Engineer: The target is a DUF2187 domain-containing protein from Planococcaceae.

Target sequence: MKSYRVEFCFDQGNTIVHEIKAVDKASVLSNIPTNGTFEFTNEKTGNIYRITVNLVKYILVSELEAE

Starting binder: SKKLSVLLRFLPSFFNSYFKGSGSGGSVEVEASVSDEEEMEEFMVELYERLREKLSEEAAREIVAEVREKMRKWLEELKEEEQ

In silico complex, binder last:
Amino acid sequence: MKSYRVEFCFDQGNTIVHEIKAVDKASVLSNIPTNGTFEFTNEKTGNIYRITVNLVKYILVSELEAE
Amino acid sequence: SKKLSVLLRFLPSFFNSYFKGSGSGGSVEVEASVSDEEEMEEFMVELYERLREKLSEEAAREIVAEVREKMRKWLEELKEEEQ
Repeated sequence: MKSYRVEFCFDQGNTIVHEIKAVDKASVLSNIPTNGTFEFTNEKTGNIYRITVNLVKYILVSELEAE
Repeated sequence: SKKLSVLLRFLPSFFNSYFKGSGSGGSVEVEASVSDEEEMEEFMVELYERLREKLSEEAAREIVAEVREKMRKWLEELKEEEQ
């Protein structure tokens, strides 16, 4: 399992950042619906986020790779 | 050395907000692994071309600029760690 940084990017530069452990980047995205609501808890703060997916412009999944 | 690996997914609802009428849905996904600014700019060109399939020039440039800034900051951090 690897840790991935996931940014939900909204209008006007607003973003929500979440860290997800997954086997690959595609697995992160496969668990996020293309419409409706996606919920998660930020493990560092305990805050619960409920994201209305149709307000999201794009999702950025990133990881640092060793060569 | 390390690379920054990214996957971007642009959602159909985002494209619908930029288009009037009959855009048929589908996300756009673009992936890259970059280790320097040259590779990052090559990715920006690819991203722009993919976005232009669905967005105006102005909208595509705006999104590319936003993504470029995010990746540039991370790439600079990667370079500093390798010194």

Analyst: All structures and binding effects here are computed rather than measured, and could be mistaken.

Engineer: I only have budget for swaps that improve binding. Binder Lys2, in the first strand, grazes target Glu65. Does K2R qualify?

Analyst: It doesn't; predicted binding is flat. Arginine rests against Glu65 but forms no salt bridge. The starting design remains our template.

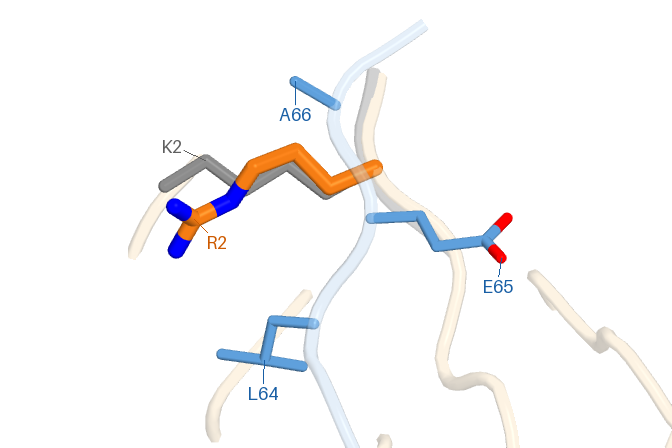
K2R near target Glu65, with the old side chain gray, the new one orange and target residues blue. Only one of the repeated predictions is pictured each time, with dashes for its possible hydrogen bonds; the text goes by what most predictions agree on, which may be fewer bonds.

Engineer: Binder Ser1 hydrogen-bonds to target Glu67, while loop residue Leu11 touches target Val56 and pairs backbones with Lys57. Does S1K+L11F retain less affinity than the template?

Analyst: No, it is predicted to retain about the same. Phe11 reaches target Val53, Val56 and Ile59, but both backbone pairings disappear, so gains and losses may cancel.

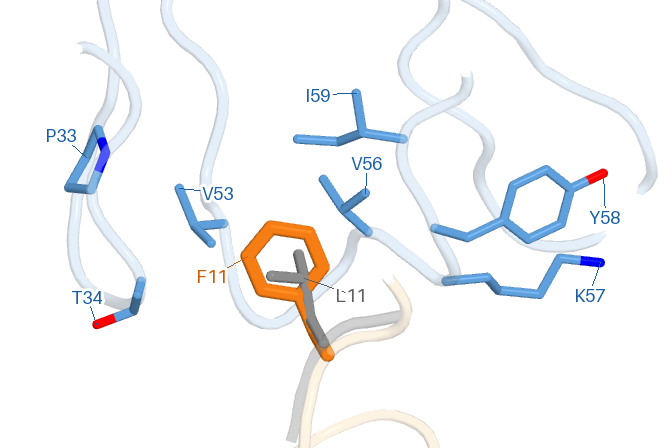
L11F among target Val53, Val56 and Ile59.

Engineer: Binder Phe10 and third-helix Glu66 both lean on target Tyr58. Glu66 also hydrogen-bonds to it and salt-bridges target Lys57. How's binding affected by F10D+E66W?

Analyst: Very negatively, in the prediction, with no reliable bound arrangement. Losing both an aromatic contact and a charge pair could explain it, though I can't apportion blame.

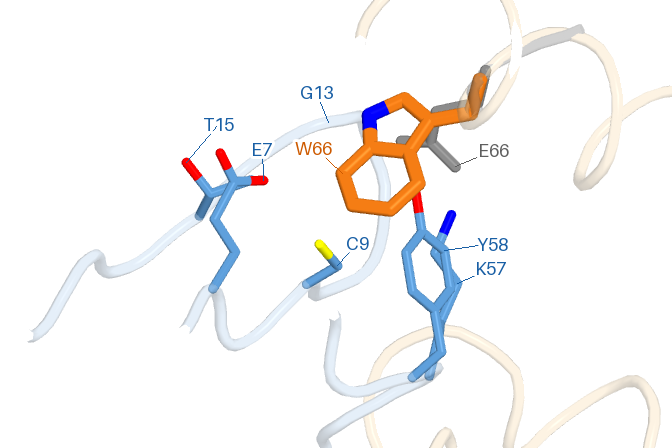
E66W laid onto the template's pose, near target Lys57 and Tyr58.

Engineer: Binder Ser17, in the first helix, has no lasting target contact. Should I expect S17R to boost binding?

Analyst: Yes, a boost is predicted. Arginine salt-bridges target Asp11 and hydrogen-bonds to the backbone of target Asn54. Its length and charge probably recruit partners beyond serine's reach. This becomes the template.

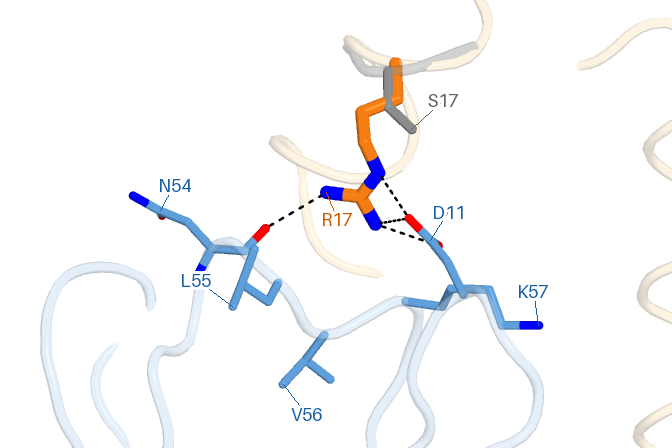
S17R with target Asp11 and Asn54.

Engineer: Binder Trp74, in the third helix, lies against target Arg5 and Leu60. Does W74L reduce binding?

Analyst: No, it increases predicted binding. Leucine keeps only the Arg5 contact, and binder Ser33 regains a hydrogen bond to target Glu65 that lapsed with S17R. A smaller side chain may fit more easily, but the contacts don't establish why. W74L joins the template.

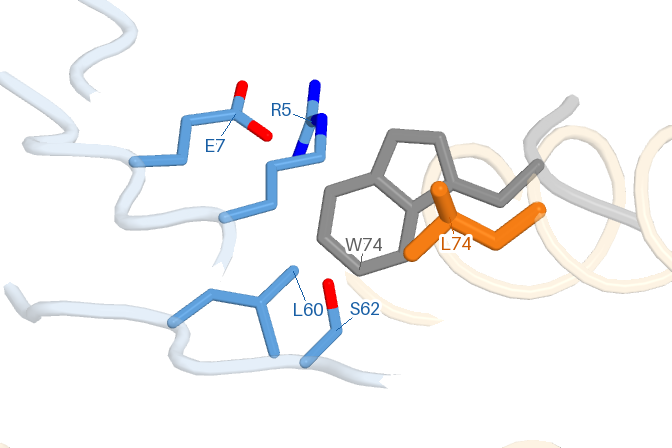
W74L near target Arg5 and Leu60.

Engineer: Binder Ser5, in the first strand, hydrogen-bonds to target Lys25 and Glu65 and pairs backbones with Glu63. True or false: S5E would boost affinity.

Analyst: False; modelled affinity stays level. Glutamate salt-bridges Lys25, but the binder loses hydrogen bonds to target Glu65 and Glu67, perhaps offsetting the gain.

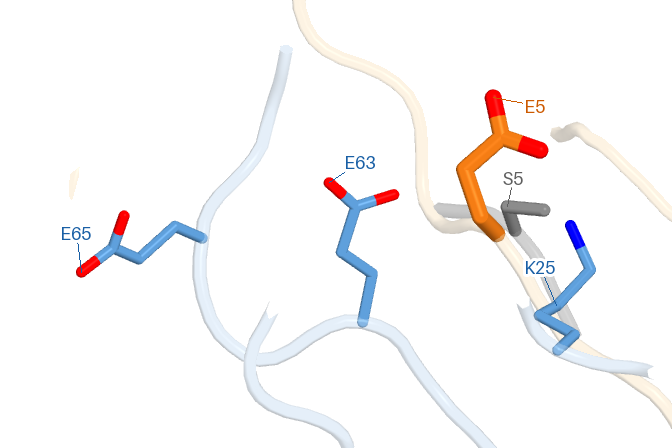
S5E among target Lys25, Glu63 and Glu65.

Engineer: Binder Phe14, in the first helix, sits against target Lys57. Does F14L earn a place in my budget?

Analyst: It doesn't; computed binding is flat. Leucine touches Lys57 too, so an aromatic ring seems unnecessary here.

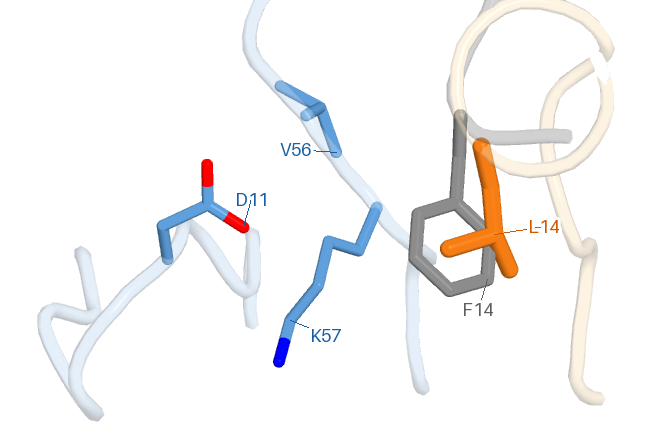
F14L beside target Lys57.

Engineer: Binder Glu29, in the second strand, just brushes target Leu29. Does E29I retain less affinity than the template?

Analyst: No, about the same is predicted. Isoleucine finds no stable contact, suggesting this position is peripheral.

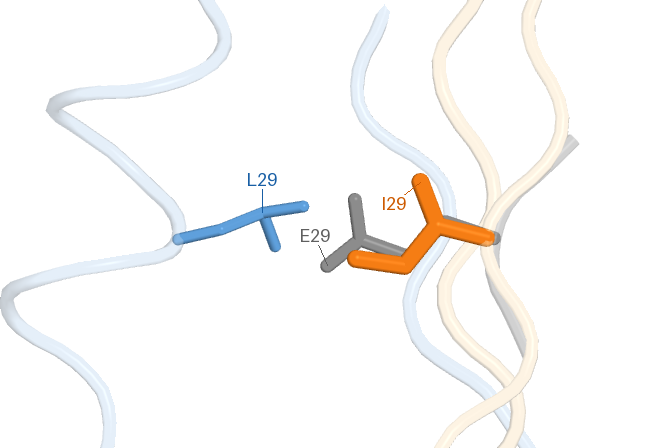
E29I near target Leu29.

Engineer: Back to binder Phe10, against target Tyr58. How's binding affected by F10R?

Analyst: Negatively, by prediction. Arginine only skims target Lys57 and Tyr58, and binder Leu11 loses its backbone bond to Lys57. Binder Glu62 gains a salt bridge to that lysine, but this apparently cannot replace the ring's packing.

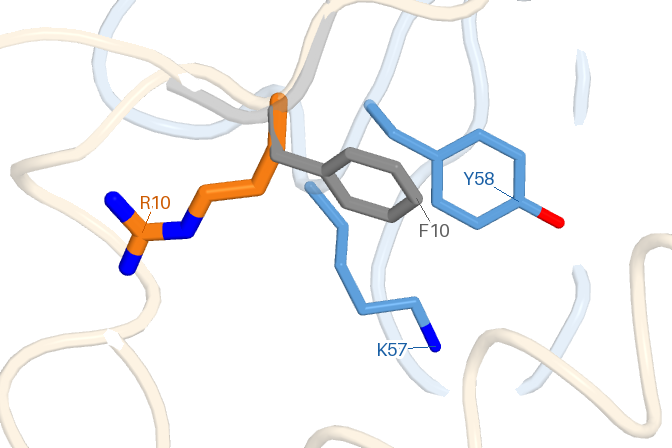
F10R beside target Lys57 and Tyr58.

Engineer: Binder Glu31, in the second strand, touches and salt-bridges target Lys25. Should I expect a boost from E31D?

Analyst: No, expect no change in modelled binding. Aspartate keeps the salt bridge, so charge probably matters more than length.

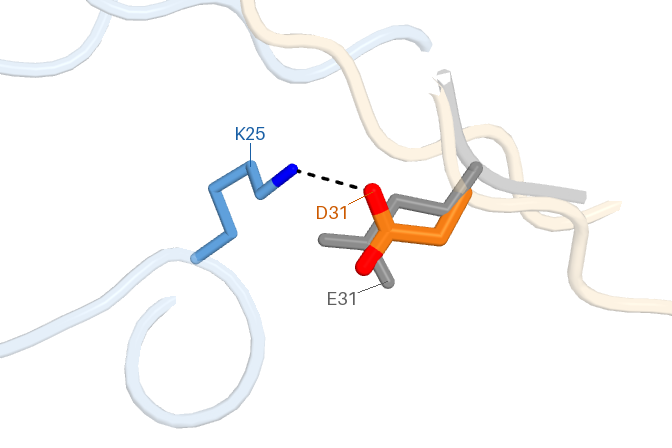
E31D with target Lys25.

Engineer: Binder Lys3 pairs backbones with target Glu65 and touches Glu67, while binder Arg17 holds target Asp11 and Asn54. Does K3L+R17P reduce binding?

Analyst: Yes, the predicted drop is large, and no trustworthy pose emerges. Proline cannot make arginine's salt bridge and may distort the helix, although K3L could contribute too.

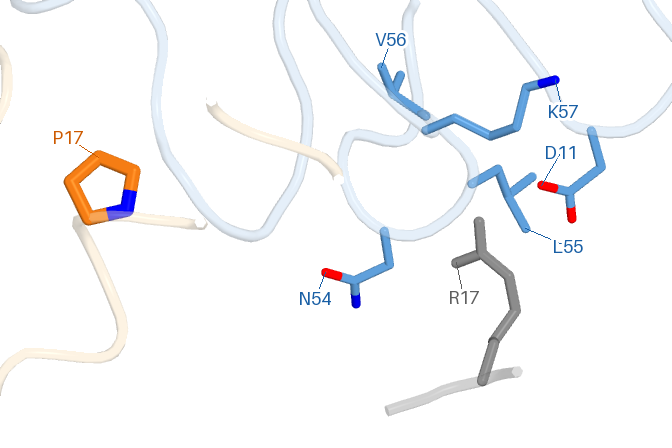
R17P laid onto the template's pose, near target Asp11 and Asn54.

Engineer: Binder Leu7, in the first strand, nestles against target Lys25 and Leu29 and pairs backbones with Val61. Binder Val67, in the third helix, touches target Tyr58. True or false: L7F+V67Y would boost affinity.

Analyst: False; predicted affinity falls sharply. Both rings keep the old partners, but binder Glu66 loses its hydrogen bond to Tyr58, and binder Lys70 leaves target Cys9. Extra bulk may displace the helix, though neither swap is isolated.

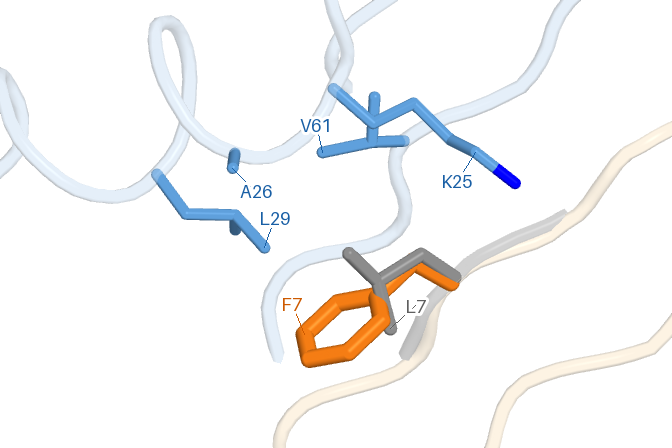
L7F beside target Lys25, Leu29 and Val61.

Engineer: Take binder Leu7 again, against target Lys25 and Leu29, with Phe10, against target Tyr58. Does L7I+F10W qualify for the budget?

Analyst: It doesn't; predicted binding goes down. Ile7 keeps leucine's contacts and Trp10 adds target Lys57, but binder Val6 leaves target Leu60 and binder Leu11 loses its backbone bond. Either new shape might unsettle the strand.

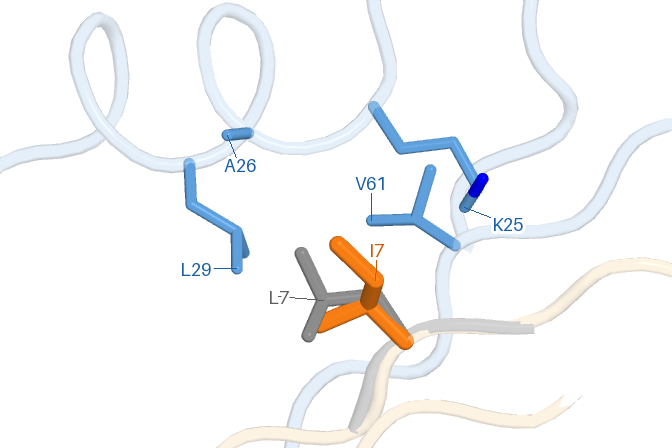
L7I beside target Lys25, Leu29 and Val61.

Engineer: Binder Ser13, in the first helix, touches target Asn54 and hydrogen-bonds to its backbone. Does S13V retain less affinity than the template?

Analyst: Yes, it is predicted to retain less. Valine still touches Asn54 but has no hydroxyl to offer, and this spot likely prefers a small polar residue.

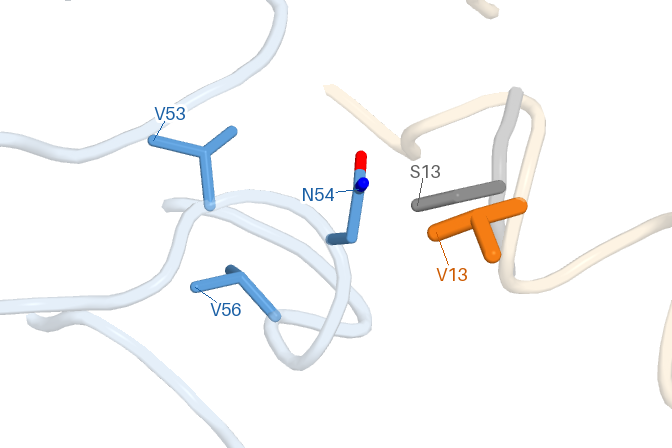
S13V beside target Asn54.

Engineer: Binder Arg9, in the first strand, touches target Leu29, hydrogen-bonds to its backbone and pairs backbones with Ile59. Binder Glu31 salt-bridges target Lys25. How's binding affected by R9L+E31L?

Analyst: Negatively, in the model. Leu9 meets target Leu29 and Ile59, but Leu31 hardly reaches Lys25, and bonds to target Glu65 and Glu67 lapse. The lost salt bridge is a plausible cause, though not an isolated one.

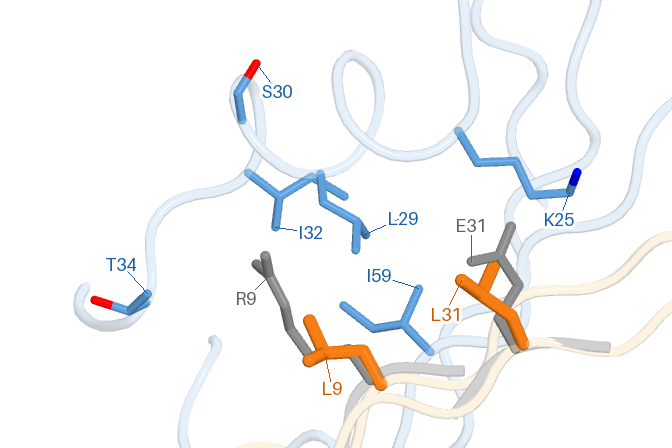
R9L+E31L near target Lys25, Leu29 and Ile59.

Engineer: Binder Leu8, in the first strand, contacts target Tyr58 and Leu60. Should I expect L8P to boost binding?

Analyst: No, expect a decline in predicted binding. Proline keeps Leu60 but loses Tyr58. With its constrained backbone and missing amide hydrogen, it probably also disturbs the strand.

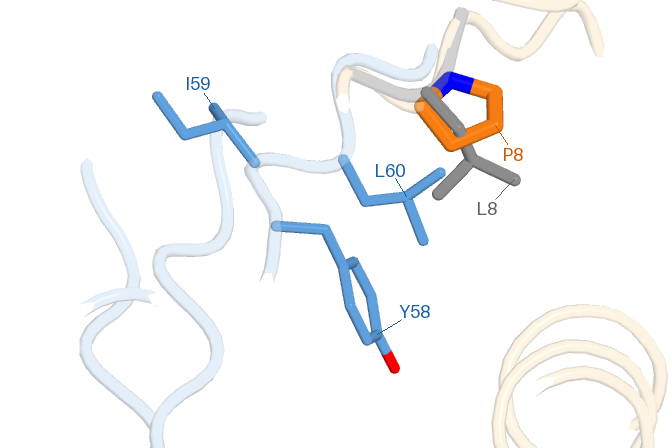
L8P near target Tyr58 and Leu60.

Engineer: Binder Lys2 grazes target Glu65 and Ala66, and binder Arg9 engages target Leu29 and Ile59 as before. Does K2R+R9Y reduce binding?

Analyst: No, it increases computed binding. Arg2 settles against target Leu64. Tyr9 gives up the hydrogen bond to Leu29 but still lies against it and pairs with Ile59; a ring may suit that nonpolar surface. K2R alone was neutral, which points toward tyrosine, but that was on an earlier template. Both swaps carry forward.

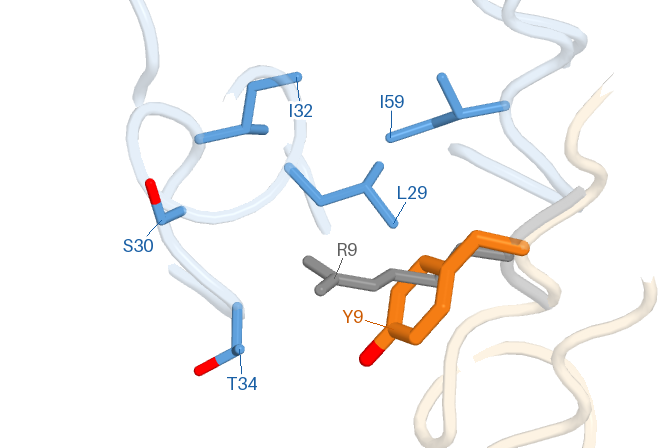
R9Y near target Leu29 and Ile59.

Engineer: Binder Arg2 now touches target Leu64. Binder Leu11 contacts target Val56, Tyr58 and Ile59 and pairs backbones with Lys57. True or false: R2I+L11Q would boost affinity.

Analyst: False; predicted affinity drops a long way. Ile2 keeps Leu64, but Gln11 abandons leucine's partners for target Val53, bonding to its backbone, and binder Arg17 loses its salt bridge. I suspect the polar side chain in a hydrophobic patch, without being able to clear R2I.

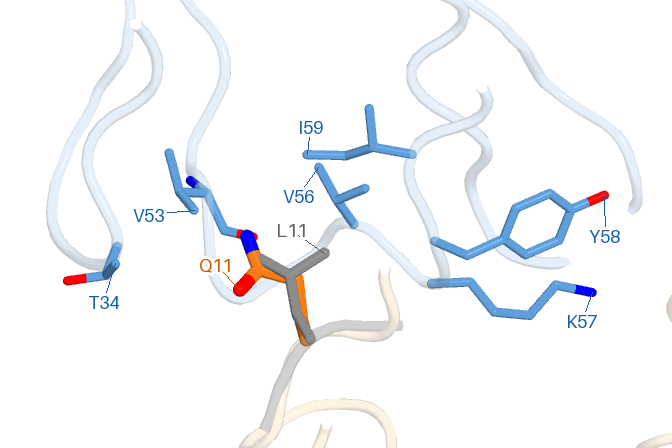
L11Q near target Val53, Val56 and Ile59.

Engineer: Binder Val67 rests against target Tyr58. Is V67T worth the budget?

Analyst: It isn't; predicted binding goes down. Threonine scarcely meets Tyr58, and binder Glu66 loses its hydrogen bond to that tyrosine. The size is similar, so added polarity is the likely problem.

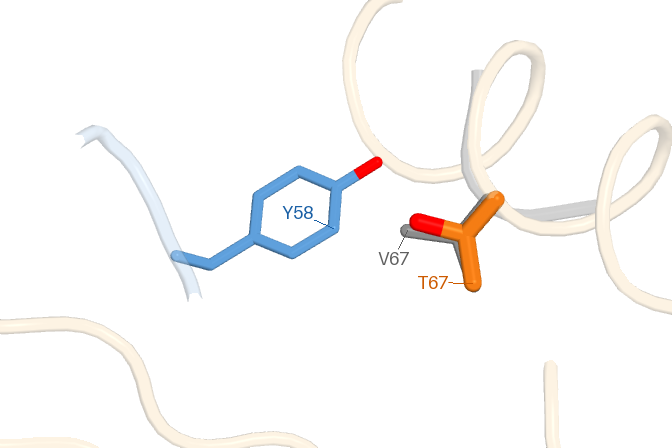
V67T beside target Tyr58.

Engineer: Which design comes out best overall?

Analyst: The one carrying K2R+R9Y+S17R+W74L. It is predicted to bind far better than the start, with a confidently modelled interface.

Final binder: SRKLSVLLYFLPSFFNRYFKGSGSGGSVEVEASVSDEEEMEEFMVELYERLREKLSEEAAREIVAEVREKMRKLLEELKEEEQ

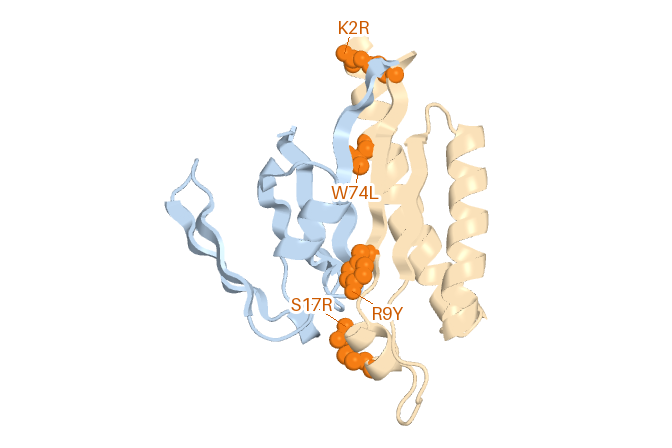
The final complex, with the target pale blue, the binder pale orange and side chains that differ from the start as orange spheres.

Engineer: So what does this target want from a binder?

Analyst: The predictions favor a strand that pairs backbones with the target from Lys57 to Glu67 and presents nonpolar side chains. On the binder, Leu7 and Tyr9 cover target Leu29, Leu8 and Phe10 meet target Tyr58, and Leu11 fills the patch at target Val56 and Ile59. In the third helix, they favor small, nonpolar Val67 against Tyr58, and leucine over tryptophan at 74.

Around that core, the favored design places a long positive side chain at 17 for target Asp11, a small polar one at 13 near target Asn54, and acidic ones at 31 and 66 for target Lys25 and Lys57.

The predictions argue against proline in the pairing strand, charge at 10, valine at 13 and threonine at 67. More tentatively, since the evidence comes from paired swaps, avoid proline at 17, a polar residue at 11, bulky rings at 7 and 67, and removing the charge at 31 or 66.